Editing a minibinder against the ribonuclease P protein component

The target is the ribonuclease P protein component from Effusibacillus.

Target sequence: MNSIHRLKDNRDFQKVFQKGKSFANRYLVLYHAPNQLDHYRVGFSVSKKVGNAVVRNRVKRYLREAVRAEGPDPSLPVDFVIIARPSSAGLDFDGFRKNLVHLLMKTGYIKKESRVNK

Starting binder sequence: EEEFVELSPEITRELAKRQDNPEAAREYLKSQGFDIDAEPDPNDYELDGDDNNPATLLFLYFVDYAIDLLFKKKKKLLQ

All structures and outcomes here come from computation, not from laboratory measurement.

Problem 1. Would one expect the binder edit p.Asp50Glu to weaken binding relative to the starting design, our initial template?

Solution. No, comparable binding is predicted, so the template stays. Asp50, in a binder loop, rests against target Lys8 and shares a backbone hydrogen bond with it. Glutamate keeps the bond but gives up the packing, apparently at little cost.

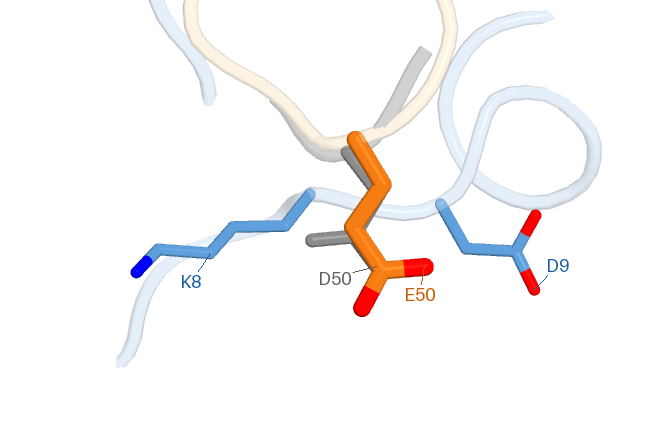
The p.Asp50Glu edit with target Lys8 and Asp9, showing the old side chain in gray, the new one in orange and target residues in blue. These views use one predicted model apiece and draw its polar contacts as dashes; the text counts only contacts that most of the models share.

Problem 2. Does p.Asp50Val gain or lose predicted affinity compared with the template?

Solution. Neither; predicted affinity is conserved, and the edit is set aside. Valine leaves target Lys8, backbone bond included, and settles against target Asp9, Asn10 and Phe13. The loop seems to exchange its old contacts for others of similar worth.

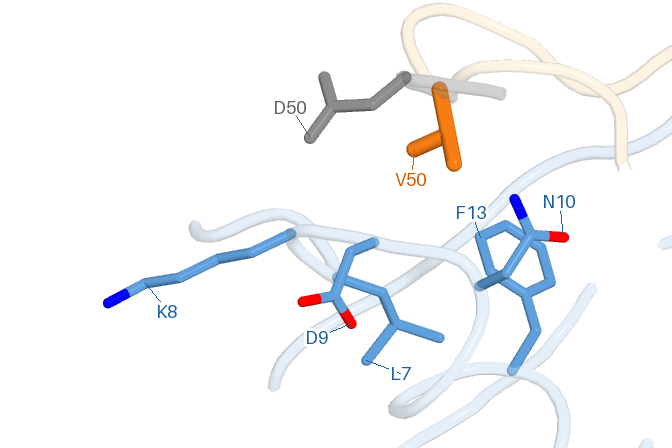
The p.Asp50Val edit with target Leu7, Lys8, Asp9, Asn10 and Phe13.

Problem 3. Briefly: what do p.Val5Trp and p.Asp48Leu together mean for binding?

Solution. They are predicted to impair it, and both are dropped. Binder loop position 5 keeps its backbone bond to target Ala24. In another loop, Asp48 forms salt bridges with target Arg6 and Lys60; leucine preserves the backbone bonds and packing there but cannot pair with those charges. That is a plausible cause, although the tryptophan may contribute.

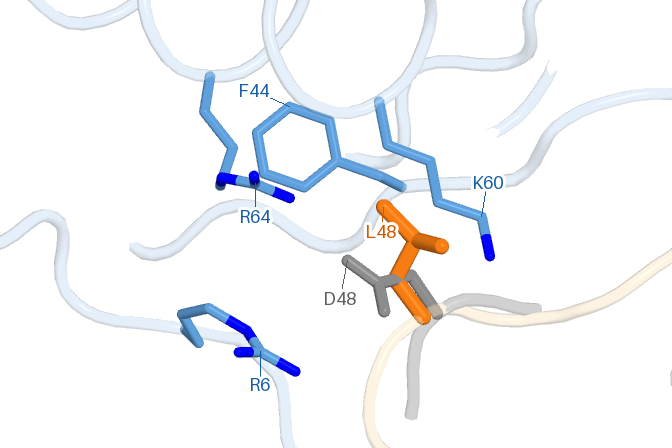
The p.Asp48Leu edit with target Arg6, Phe44, Lys60 and Arg64.

Problem 4. How does p.Glu6Ile change binding?

Solution. It leaves predicted binding as is, and the template stands. This binder loop residue lies against target Phe23 as either glutamate or isoleucine. A more hydrophobic neighbor for the ring brings no evident advantage.

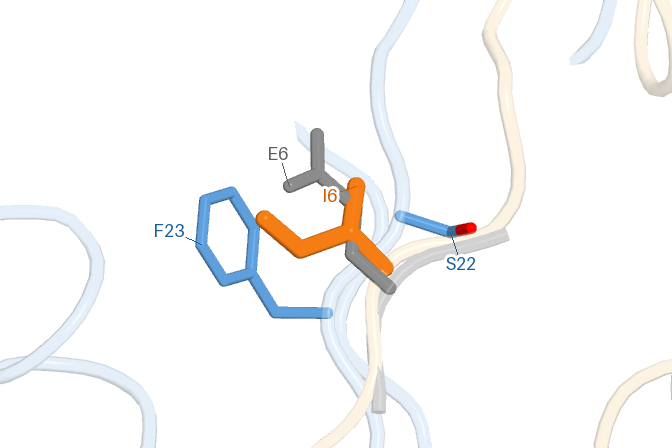
The p.Glu6Ile edit with target Ser22 and Phe23.

Problem 5. Is weaker binding predicted for p.Asp44Glu with p.Asp64Arg?

Solution. No, comparable binding is expected, and neither edit is kept. In the binder loop, Glu44 retains the backbone bond to target Lys48 and the salt bridge to target Lys49. On the binder's third helix, Arg64 loses aspartate's bridge to target Arg85 and brings a positive charge near target Lys49. That looks unfavorable, and the contacts do not clearly explain why it is tolerated.

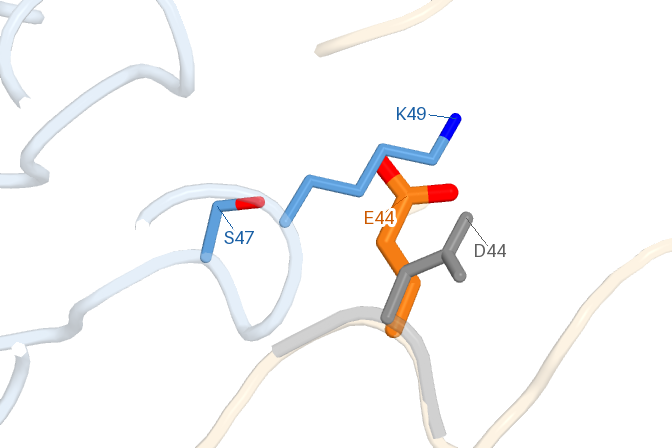
The p.Asp44Glu edit with target Ser47 and Lys49.

Problem 6. Does the variant with p.Gln19Thr and p.Phe71Thr gain or lose computed affinity?

Solution. It loses predicted affinity and is discarded. Binder loop residue Gln19 hydrogen-bonds to target Gln14, while Phe71, on the third helix, leans on target Asn25 and Arg85. Neither threonine holds a lasting contact, probably for lack of reach. The trial cannot say which loss matters more.

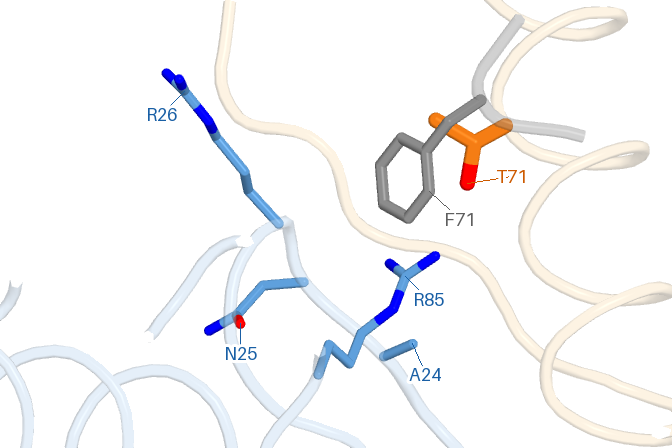
The p.Phe71Thr edit with target Ala24, Asn25, Arg26 and Arg85.

Problem 7. Briefly: p.Asp50Gln plus p.Leu60Val, and binding?

Solution. No appreciable effect is predicted, so the template holds. Binder Gln50 only grazes target Lys8 and lacks the backbone bond. On the third helix, valine maintains leucine's contacts with target Phe17 and Ile83, suggesting that a slightly smaller aliphatic side chain can still serve this hydrophobic patch.

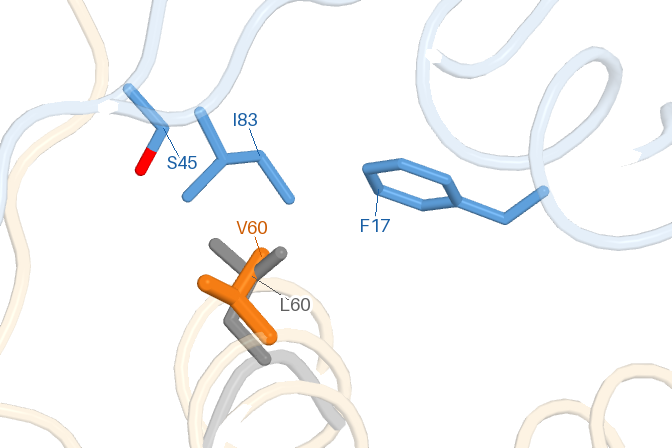
The p.Leu60Val edit with target Phe17, Ser45 and Ile83.

Problem 8. How does pairing p.Asp50His with p.Phe71Leu change binding?

Solution. Modelled binding stays about level, and the pair is left behind. Binder His50 keeps aspartate's contacts with target Lys8 and adds a hydrogen bond to target Asp9. Leu71 merely brushes target Asn25, Arg26 and Arg85, a surface where phenylalanine sits more closely. A gain and a loss may cancel, or both may be minor.

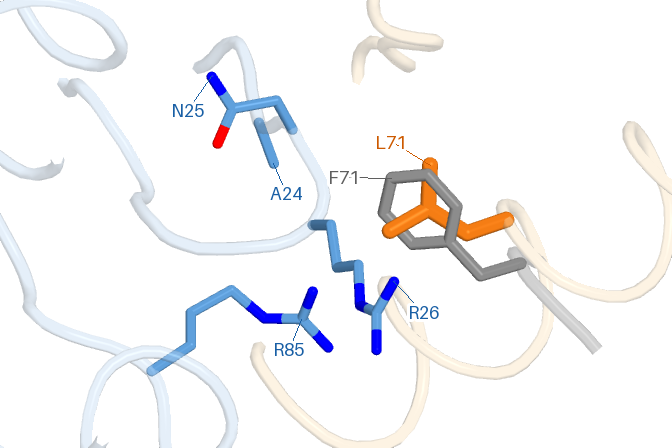
The p.Phe71Leu edit with target Ala24, Asn25, Arg26 and Arg85.

Problem 9. Would one expect the p.Leu60Gly variant to bind less well than the template?

Solution. Yes, weaker binding is predicted, so leucine stays. With no side chain, glycine loses touch with target Phe17 and Ile83, which both leucine and valine reach. The missing hydrophobic contact is the likely cause, and glycine's flexibility may also unsettle the binder's third helix.

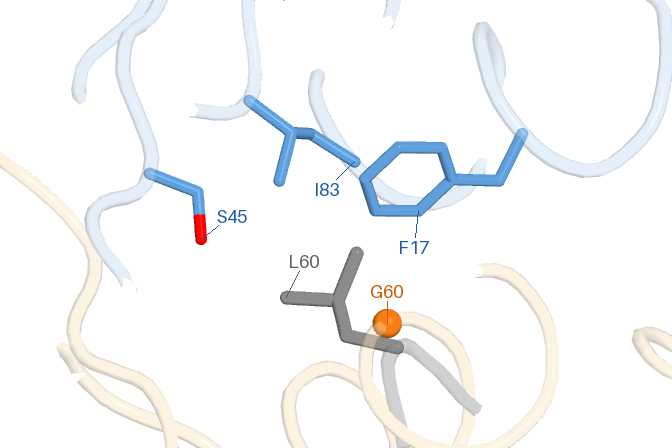
The p.Leu60Gly edit with target Phe17, Ser45 and Ile83.

Problem 10. Is modelled affinity gained or lost with p.Phe4Tyr and p.Leu58Tyr?

Solution. A gain is predicted, and this variant becomes the template. In the binder's opening loop, Tyr4 lies against target Phe23 and Lys106 just as phenylalanine does. Position 58, on the third helix, makes no persistent target contact before or after. The contacts do not explain the gain, and neither edit can take sole credit.

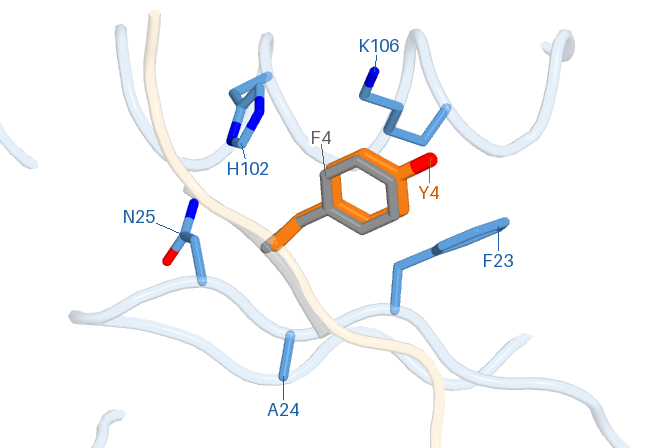
The p.Phe4Tyr edit with target Phe23, Ala24, Asn25, His102 and Lys106.

Problem 11. Briefly: p.Leu60Phe and binding?

Solution. The edit impairs predicted binding and is not kept. Phenylalanine retains target Phe17 and Ile83 and also reaches target Ser45 and Val81. Elsewhere, however, binder Ala16 parts from target Gln18, binder Tyr45 parts from target Val46, and binder Asp48 switches a salt bridge from target Lys60 to Arg64. The ring may be bulky enough to shift the surrounding fit.

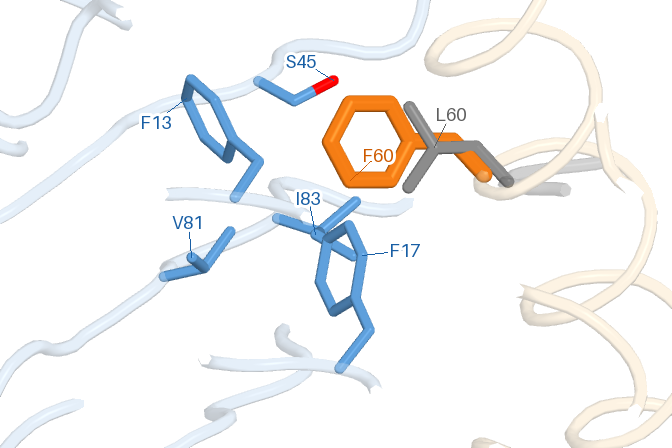
The p.Leu60Phe edit with target Phe13, Phe17, Ser45, Val81 and Ile83.

Problem 12. How do p.Glu2Pro and p.Ala16Met change binding?

Solution. They boost predicted binding, and both join the template. In the binder's opening loop, proline does not reliably keep glutamate's packing against target His102. On the first helix, Ala16 touches target Gln18, whereas methionine extends to target Gln14 and Phe17. A long, flexible, nonpolar side chain suits that aromatic ring, but proline's stiffening of the loop could matter too.

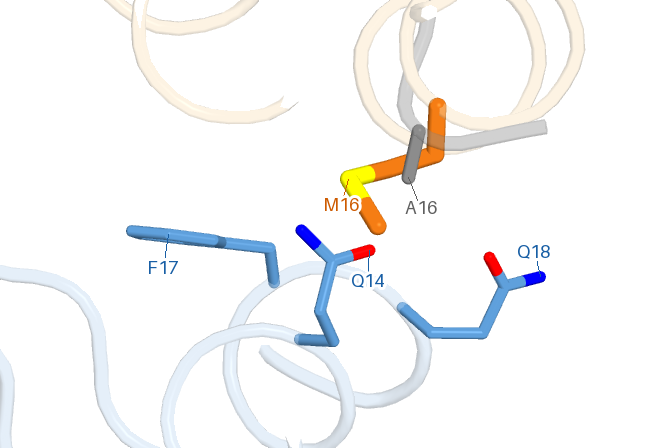
The p.Ala16Met edit with target Gln14, Phe17 and Gln18.

Problem 13. Is the variant with p.Glu46Met and p.Phe59Tyr expected to bind less well than the template?

Solution. Yes, weaker binding is predicted, and the template is unchanged. On the binder's strand, Met46 keeps the backbone bonds to target Ser45 and Val46 but trades glutamate's salt bridges with target Arg56 and Lys60 for contact with target Lys48. On the third helix, Tyr59 still meets target Phe17 and now hydrogen-bonds to target Tyr31, while binder Thr12 loses its hold on that tyrosine. The lost charge pairing, the rearrangement or both could be responsible.

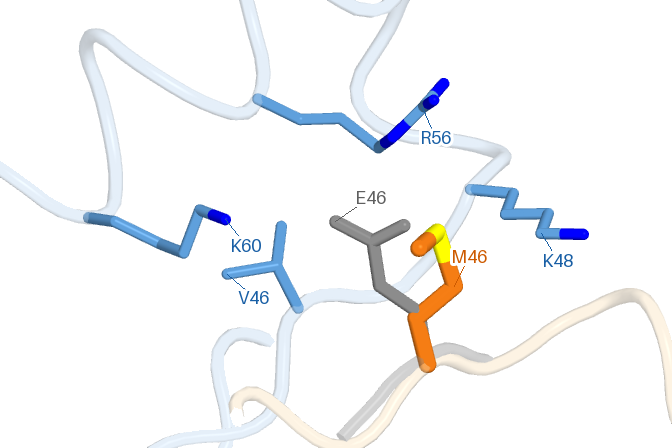
The p.Glu46Met edit with target Val46, Lys48, Arg56 and Lys60.

Problem 14. Does the p.Tyr45Trp variant gain or lose computed affinity compared with the template?

Solution. It gains predicted affinity and becomes the template. Tyr45, on the binder's strand, covers target Val46, Ser47 and Ile83. Tryptophan keeps these partners and adds target Pro86. The gain belongs to this edit alone, probably because the broader ring covers more of a largely nonpolar surface.

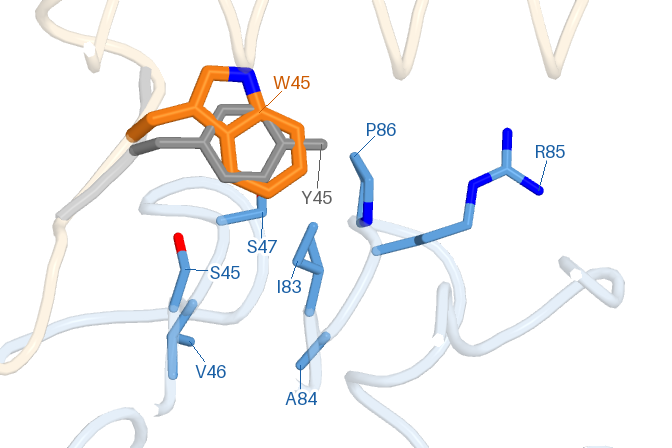
The p.Tyr45Trp edit with target Ser45, Val46, Ser47, Ile83, Ala84, Arg85 and Pro86.

Problem 15. Briefly: what do p.Leu7Ile and p.Asp50Val do to binding?

Solution. They impair it in the prediction, so neither is adopted. Binder loop position 7 only skims target Ser22 and Tyr31, plus Val29 as isoleucine. Val50 again leaves target Lys8 for Asp9, Asn10 and Phe13. Its neutral showing in trial 2 casts suspicion on Ile7 or the combination, but the template has changed since then, so the cause remains open.

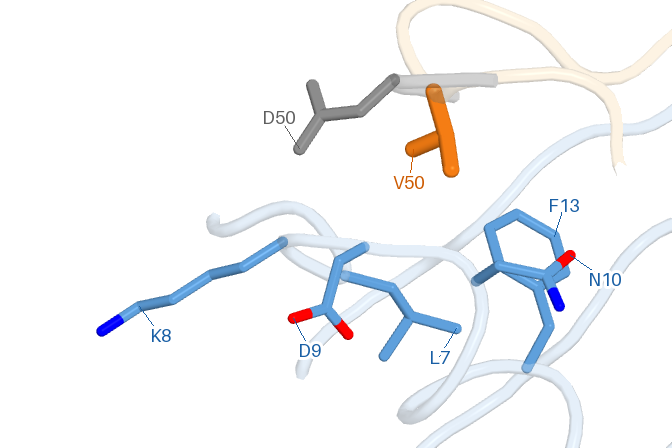
The p.Asp50Val edit with target Leu7, Lys8, Asp9, Asn10 and Phe13.

Problem 16. How does combining p.Trp45Thr with p.Phe71Tyr change binding?

Solution. It erodes predicted binding severely, and the template stays. Binder Thr45 makes only glancing contact with target Ser45 through Lys48, giving up tryptophan's reach to target Ile83 and Pro86. Tyr71 loses target Ala24 but stays against Asn25 and Arg26, adding a hydrogen bond to the latter's backbone. Given trial 14, losing the large ring is the likelier cause, though it is not tested alone.

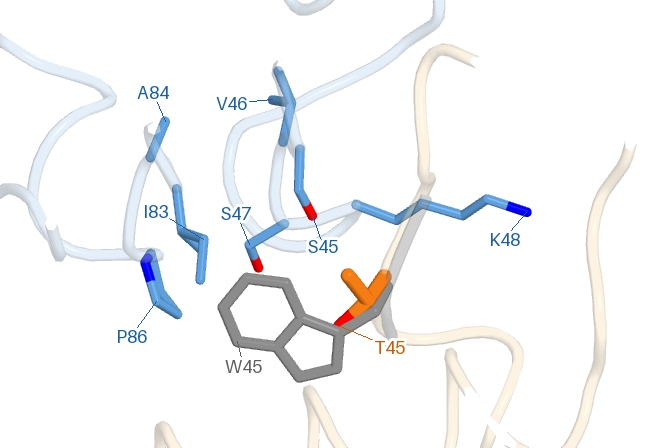
The p.Trp45Thr edit with target Ser45, Val46, Ser47, Lys48, Ile83, Ala84 and Pro86.

Problem 17. Would one expect p.Glu1Gln with p.Thr12Asn to weaken binding?

Solution. No, comparable binding is expected, and neither edit is carried forward. At the binder's N-terminus, Gln1 loses glutamate's salt bridge with target Lys106. On the first helix, Asn12 preserves threonine's packing and hydrogen bond with target Tyr31 and adds a bond to the backbone of target Phe17. These changes may offset each other.

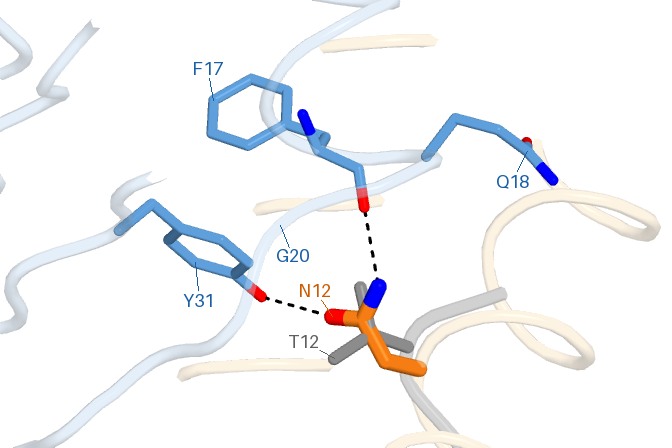
The p.Thr12Asn edit with target Phe17, Gln18, Gly20 and Tyr31.

The best design overall is the template from trial 14, carrying p.Glu2Pro, p.Phe4Tyr, p.Ala16Met, p.Tyr45Trp and p.Leu58Tyr. It is predicted to bind far better than the starting design, and its interface is modelled with confidence.

Final binder sequence: EPEYVELSPEITRELMKRQDNPEAAREYLKSQGFDIDAEPDPNDWELDGDDNNPATLYFLYFVDYAIDLLFKKKKKLLQ

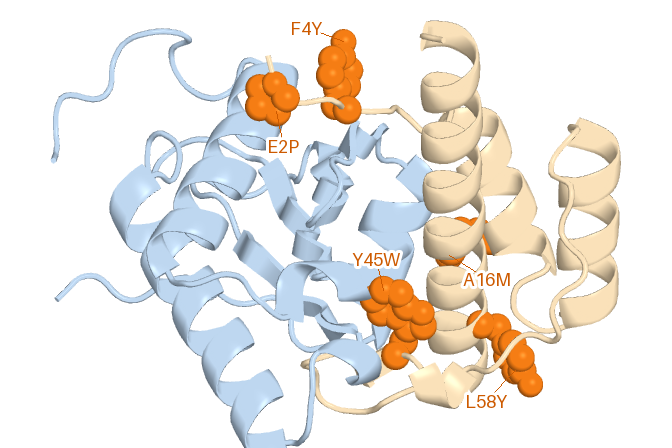
The final complex, with the target in pale blue, the binder in pale orange and side chains that differ from the start as orange spheres.

So what does this target want? The predictions favor a binder whose residues 44 to 48 run along target Phe44 to Lys48, joined by backbone hydrogen bonds. The clearest preference there is a large aromatic at binder position 45, with tryptophan ahead of tyrosine. Acidic side chains at 46 and 48 also appear favored, facing target Arg6, Arg56 and Lys60, though that evidence comes from paired edits.

Near target Phe17 and Ile83, the predictions favor a medium aliphatic side chain at binder position 60. They also favor Met16 together with Pro2, and Tyr4 together with Tyr58, without separating the partners. Binder positions 6 and 50 offer no predicted gain from the replacements tried.

The changes to avoid, by these predictions, are glycine or phenylalanine at binder position 60, threonine at both 19 and 71, and Ile7 with Val50. A small residue at 45 and nonpolar replacements for the acids at 46 and 48 are probably best avoided too.